# Substitutions in a minibinder against a tapeworm cystatin domain

The target, a cystatin domain-containing protein from Hymenolepididae: MMPMCGGLTSPSRPTDDDLRILMPVVEKYLEEQCGQKPSSIKIVEVSRQIVAGVNYFAKVEHGGNVWHIRVHEQLPCYGGLVSVHSHKVAQPGDALDYF

The starting minibinder, 82 residues in four helices: GREEFREMVSRFFASEEDFYEFYREFRKWLRKKFGGRDYREFRSKEELREAFRAFLREVYRLSLPEEEFRLKFEEFYRFLFQ

Predicted starting complex, target first:
């Protein structure tokens, strides 16, 4: 039994703090990736992992699509940068998991 | 022991290195926030639990759902006082 992604929390609805951290970088990322501002963005679920900072795995609905987006937040001592690591295209019923 | 440590790490942290950084940051934060105090100098488990909650919010900017928070604190507390 070898978990590849130790410490990943069960998916849950985003907290207000999650949204403050995630929404700005997710919005910017989606605009860059899609070439235009999506008609709608909703972060539906979040799973979190303590690393040297926090990894967030977010299920994001945007313009009729579902993406899973991975975001990394650095500890303050490393600069505190929040950035999108990667995404994958998903289906509405796909569970959040490590990628 | 070492096996219990590895089990806790695998449940709550990506790696042993991430755990040790978390542990060092927690102790550093306590000393800064509470005038040089370490975790053994807290008056109660409840006081330490609330300090741990504040630590997650202030240093990791992380607010966990209460069930996840409780589980993580209980395991960390067990590690601290083994």
């Amino acid at each position: 039994m070898m978990p590849m992604c130790g410490g990943l929390t069960s998916p849950s609805r985003p907290t207000d703090d999650d949204l403050r951290i995630l929404m700005p970088v997710v919005e910017k990322y989606l605009e860059e990736q899609c070439g235009q501002k999506p008609s709608s963005i909703k972060i539906v679920e979040v799973s979190r992992q303590i690393v040297a900072g926090v990894n967030y795995f977010a299920k994001v609905e945007h313009g009729g699509n579902v993406w899973h987006i991975r975001v990394h937040e650095q500890l303050p001592c490393y600069g505190g940068l929040v950035s999108v690591h990667s995404h994958k295209v998903a289906q509405p019923g796909d569970a959040l998991d490590y990628f | 022991g070492r096996e219990e440590f590895r089990e806790m790490v695998s449940r709550f942290f990506a790696s042993e290195e991430d755990f040790y950084e978390f542990y060092r940051e927690f102790r550093k934060w306590l000393r800064k926030k509470f005038g040089g105090r370490d975790y053994r100098e807290f008056r109660s488990k409840e006081e330490l639990r609330e300090a741990f909650r504040a630590f997650l919010r202030e240093v990791y900017r992380l607010s966990l759902p209460e069930e996840e928070f409780r589980l993580k604190f209980e395991e960390f507390y067990r590690f601290l006082f083994q």

The site centred on target strand residues R48, Q49, I50 and V54, flanked by loops bearing G7, T9 and L75 and a helix bearing D17. All structures and outcomes here came from prediction rather than measurement. Each mutant was made from the best design so far, called the parent. Residues belong to the binder unless identified as the target's.

## 1. L64->F

With L64->F, predicted binding went down. The loop leucine had only grazed target T9 and R48. The mutant could not be placed reliably, leaving the cost of the larger ring in this background unexplained.

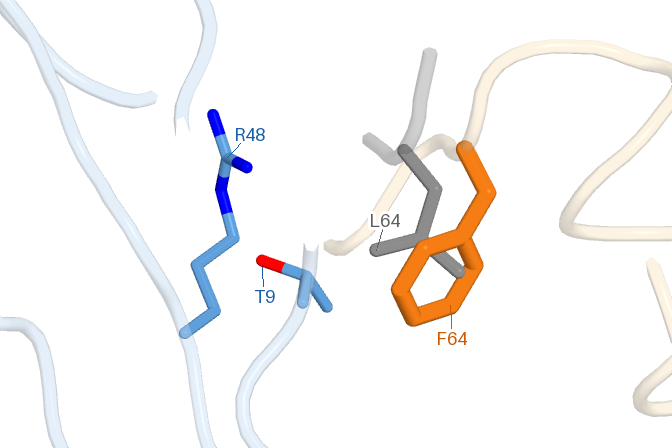
L64->F beside target T9 and R48, with the old side chain gray, the new one orange and target residues blue. Only one of the repeated predictions is pictured each time, with dashes for its possible hydrogen bonds; the text counts only contacts that most of the models share.

## 2. R11->Q, R49->M, K72->F

Next to the parent, the mutant with R11->Q, R49->M and K72->F was predicted to bind worse. K72 had rested against target I50, R11 had brushed target G7, and R49 had no lasting contact. No substitution could be blamed individually.

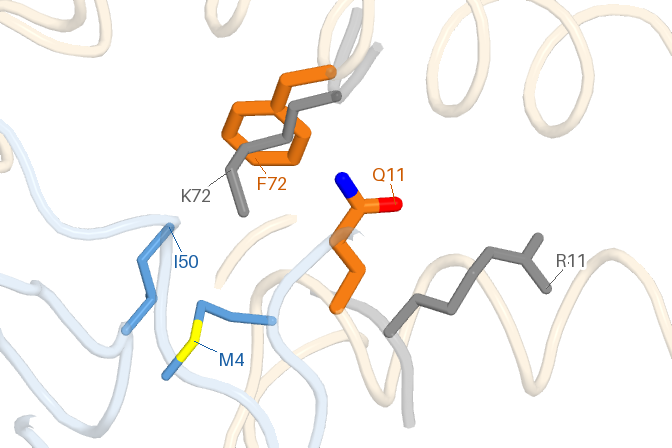
R11->Q and K72->F with target M4 and I50.

## 3. R11->Q, E25->M, L64->F

According to the prediction, the mutant with R11->Q, E25->M and L64->F bound far worse than the parent. The drop exceeded that for L64->F alone, suggesting an added cost from the other substitutions here, although R11 and E25 had little or no target contact.

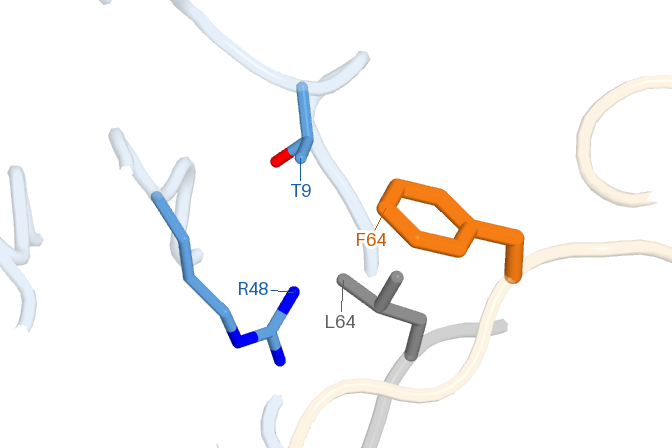
L64->F near target T9 and R48.

## 4. M8->Q, A14->G, A54->E

The binder bearing M8->Q, A14->G and A54->E greatly underperformed the parent in the model. Only A14 had engaged the target, touching its Q49 and forming backbone hydrogen bonds with its G6 and I50. Glycine's flexibility may have loosened this pairing, though its effect was not isolated.

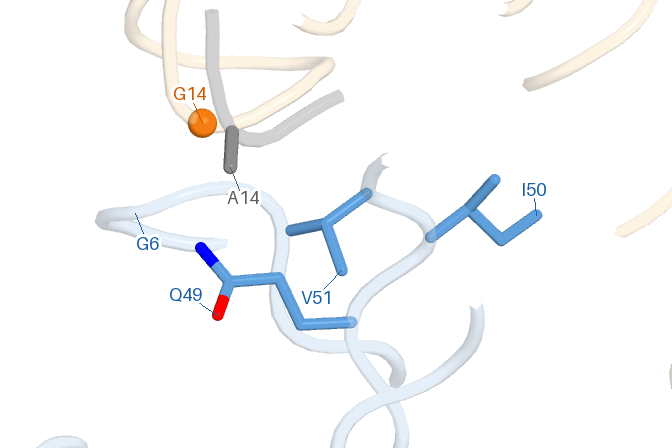
A14->G with target G6, Q49, I50 and V51.

## 5. S10->N, R11->Q, F22->K

Computed binding strength with S10->N, R11->Q and F22->K seemed far lower than for the parent. The S10 backbone had hydrogen-bonded to target G7, and F22 had lain against target I50. Placing a charge beside that isoleucine was one plausible cause.

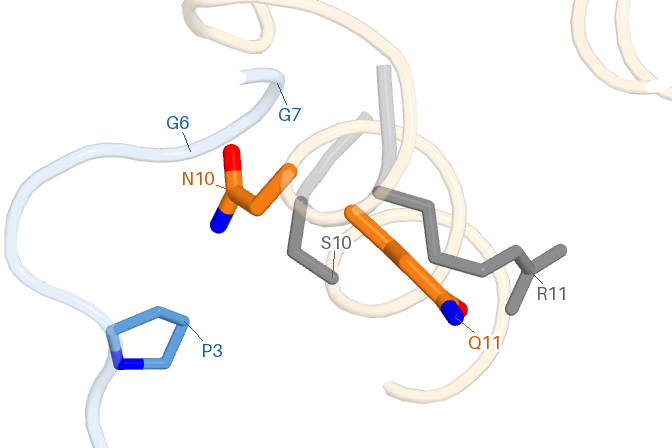
S10->N and R11->Q, overlaid on the parent's pose, with target P3, G6 and G7.

## 6. F13->S

With F13->S, modelled binding fell. The loop phenylalanine had pressed against target I50, and a small, polar serine probably could not replace that nonpolar cover.

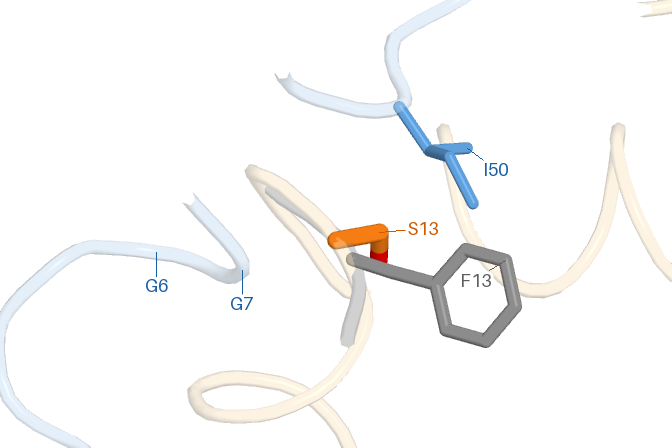
F13->S with target G6, G7 and I50.

## 7. Y39->F, R61->K, E75->N

Compared with the parent, the mutant with Y39->F, R61->K and E75->N was expected to bind less well. Of these positions, only R61 had steady contacts, leaning on target E73 and hydrogen-bonding through its backbone to target Y56. Lysine retained the charge, so arginine's reach or flat guanidinium group may have mattered.

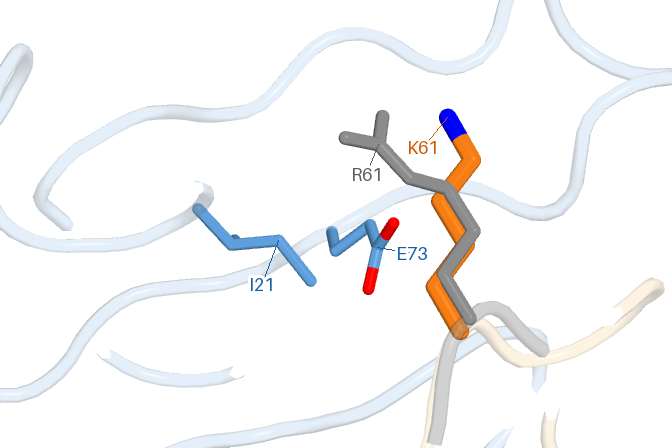
R61->K with target I21 and E73.

## 8. F22->W, Y60->L, S63->Q

The prediction had the mutant with F22->W, Y60->L and S63->Q binding much worse than the parent. F22 had met target I50, Y60 had spanned target I50, G53, V54 and L75, and S63 had hydrogen-bonded to target D17. Reshaping all three together probably spoiled the fit.

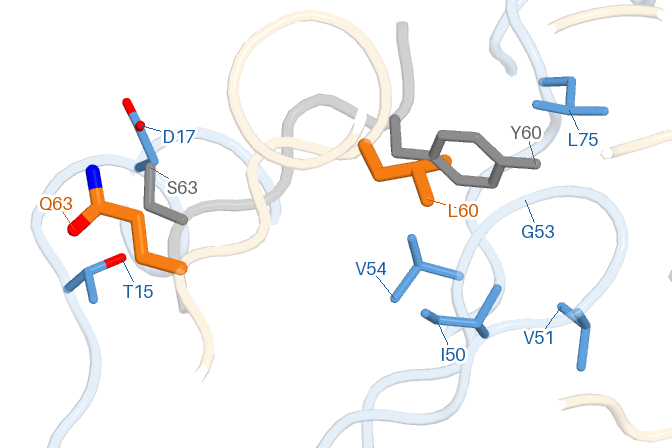
Y60->L and S63->Q with target residues including D17, I50, V54 and L75.

## 9. D18->S, E21->D, P65->S

The binder carrying D18->S, E21->D and P65->S fell far short of the parent in the model. Binder D18 had touched target V51 and hydrogen-bonded to the backbone of target A52, E21 had hydrogen-bonded to target Y78, and P65 had abutted target R48. Shorter side chains or a looser loop could have been responsible.

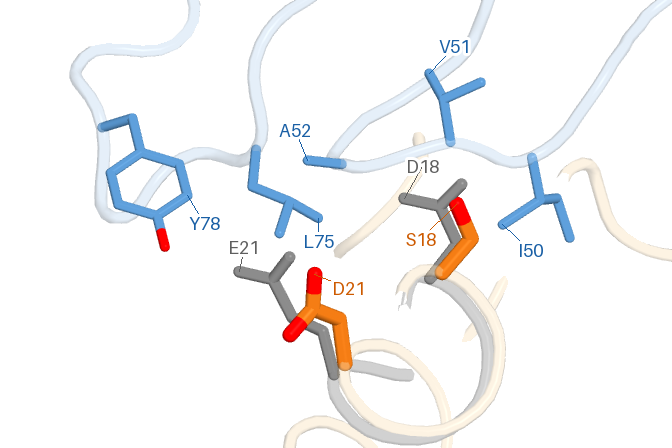
D18->S and E21->D with target residues including V51, A52 and Y78.

## 10. F12->D

Predicted binding strength for F12->D appeared far below the parent's. F12 had only skimmed target G7 and I50, too little to explain the loss. Aspartate may have destabilized helix 1 or brought charge into nonpolar surroundings.

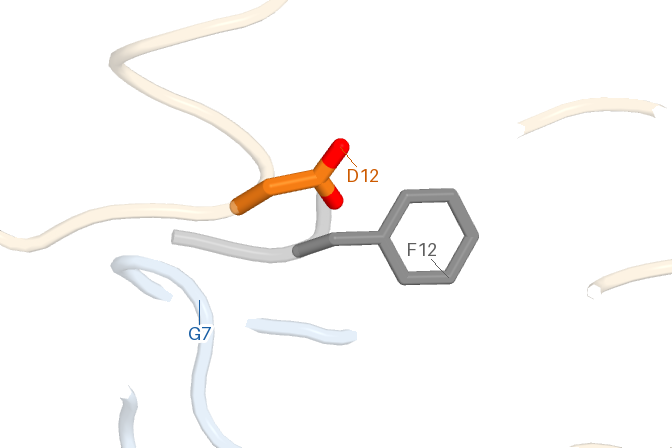
F12->D beside target G7.

## 11. Y60->F

With Y60->F, computed binding dropped sharply. The substitution removed only the hydroxyl from a ring seated against target I50, G53, V54 and L75. That group apparently mattered, although the parent showed no hydrogen bond from it to the target and the mutant's placement was uncertain.

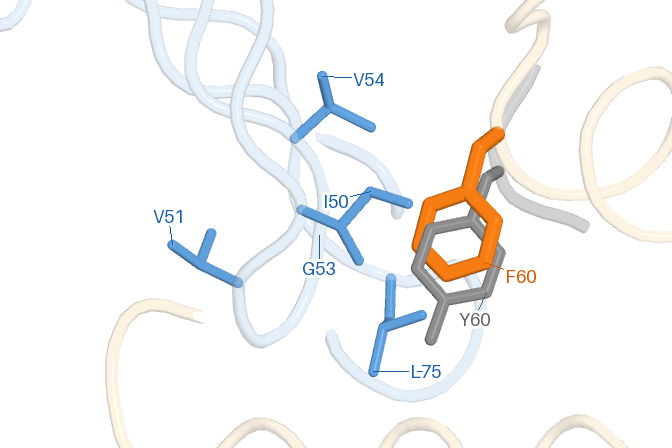
Y60->F with target I50, V51, G53, V54 and L75.

## 12. E21->D, R61->K, L62->M

Beside the parent, the mutant with E21->D, R61->K and L62->M was predicted to bind more weakly. L62 had nestled among target R48, I50 and V54, where unbranched methionine may have fitted less snugly. The contacts of E21 and R61 were also at stake. The starting design remained the parent.

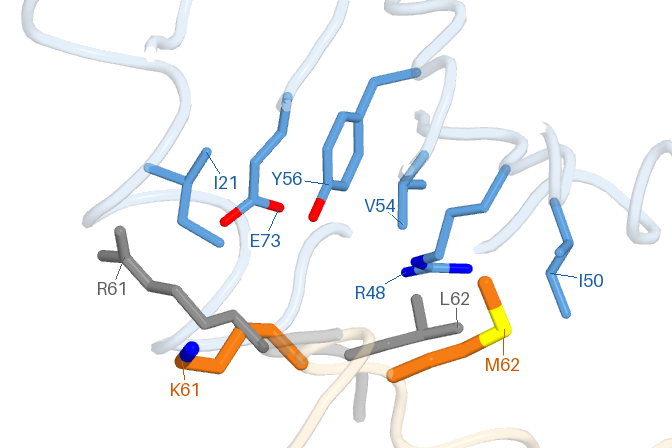
L62->M and R61->K with target residues including R48, I50, V54 and E73.

## 13. L64->F, E68->M, K72->F

According to the prediction, the mutant with L64->F, E68->M and K72->F bound better than the parent, and it became the new parent. F64 lay against target R48, which leucine had only grazed. M68 kept the contact with target T9 and added target S10, while F72 gave target I50 a nonpolar partner in place of lysine.

Elsewhere, R11 and F12 gained backbone hydrogen bonds to target T9 and I50 respectively, F12 settled against target T9, and E21 lost its bond to target Y78. Both phenylalanines had appeared in losing mutants, so the gain probably depended on M68 or on the combination.

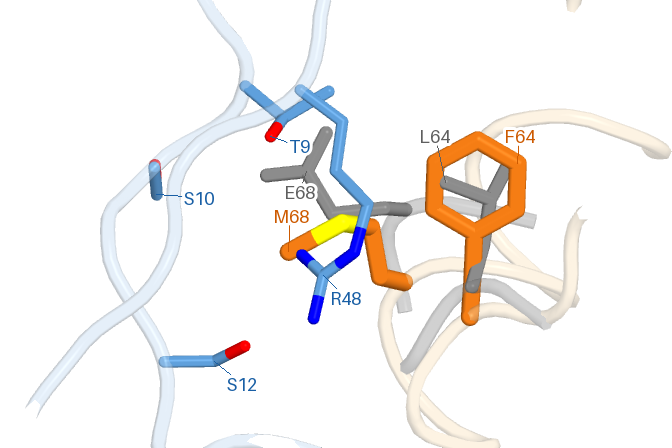
E68->M and L64->F with target T9, S10, S12 and R48.

## 14. R11->Q, E25->M, E50->R

The binder bearing R11->Q, E25->M and E50->R outperformed the parent in the model, and all three were carried forward. Unlike the glutamate, M25 reached target L75, a suitably nonpolar partner. Q11 kept the backbone bond to target T9, and R50 made no lasting contact.

R61 also gained contact with target P76, and R57 no longer sat near the like charge of target R20. R11->Q and E25->M had both appeared in mutant 3, so their value apparently depended on the surrounding sequence.

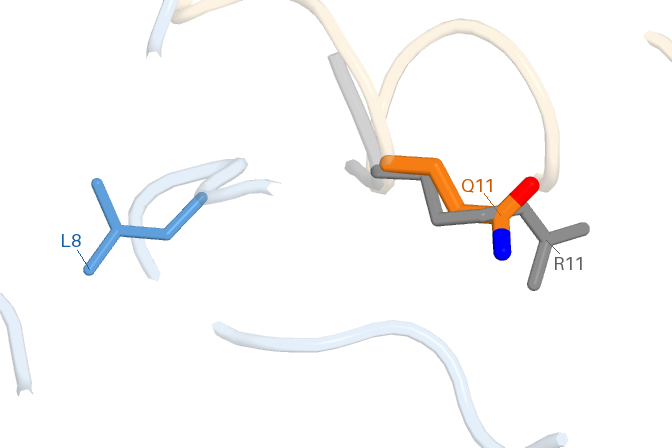
R11->Q beside target L8.

## 15. S10->V

Modelled binding strength for S10->V seemed far lower than for the parent, so serine stayed. In this parent, binder S10 had only lightly touched target G7 and L8. Branched valine may have crowded the approach of the two backbones or strained helix 1.

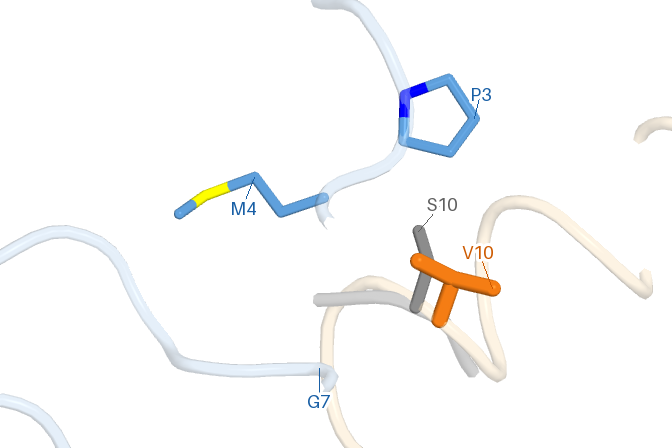
S10->V, overlaid on the parent's pose, with target P3, M4 and G7.

## 16. L71->S

With L71->S, predicted binding went up, and the substitution was kept. Neither side chain at this helix 4 position steadily touched the target, so the contacts did not explain the gain.

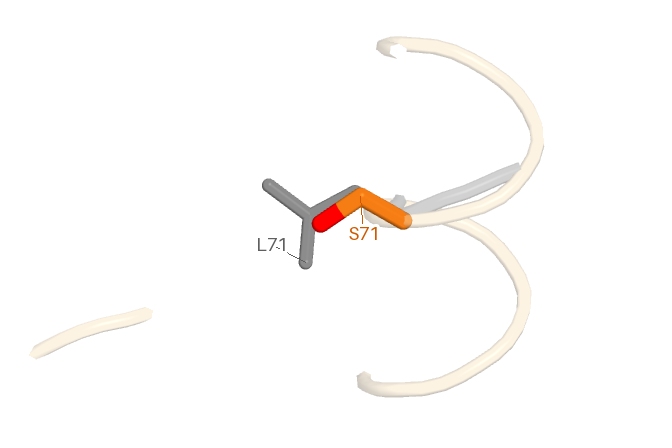
L71->S, with no target residue near enough to be drawn.

## The resulting design

The best design overall was mutant 16: GREEFREMVSQFFASEEDFYEFYRMFRKWLRKKFGGRDYREFRSKEELRRAFRAFLREVYRLSFPEEMFRSFFEEFYRFLFQ

It carried R11->Q, E25->M, E50->R, L64->F, E68->M, L71->S and K72->F, and was predicted to bind far better than the starting design, with a confidently modelled interface.

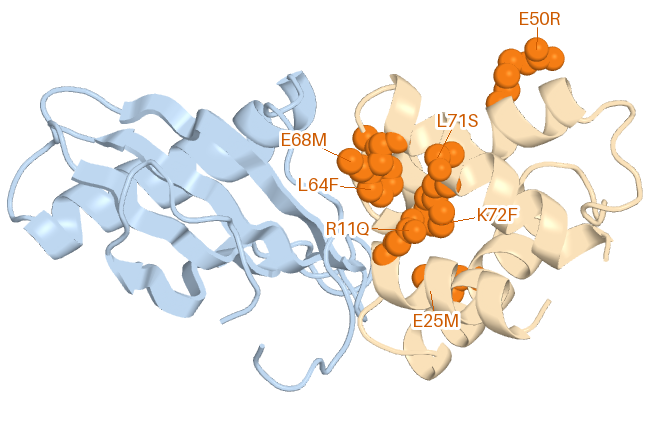
The final complex, with the target pale blue, the binder pale orange and side chains that differ from the start as orange spheres.

## What the target wants from a binder

The predictions favored nonpolar and aromatic cover around target I50, supplied by F13, F22, Y60, L62 and F72. Single substitutions supported phenylalanine over serine at 13 and tyrosine over phenylalanine at 60. At the rim, the favored combinations placed methionine at 25 against target L75, phenylalanine at 64 against target R48, and methionine at 68 against target T9 and S10.

Polar contacts completed the modelled interface. The backbones of binder S10, Q11, F12 and A14 paired with target G7, T9 and I50. Arginines at 57 and 61 formed salt bridges with target D17 and E73, and the small, polar S63 hydrogen-bonded to target T15 and D17.

The predictions strongly disfavored valine at 10, aspartate at 12 and loss of the hydroxyl at 60. Glycine at 14, lysine or tryptophan at 22, and lysine at 61 were suspect, but were tested only in groups. Phenylalanine at 64 lost on its own, so the rim substitutions were favored only in combination.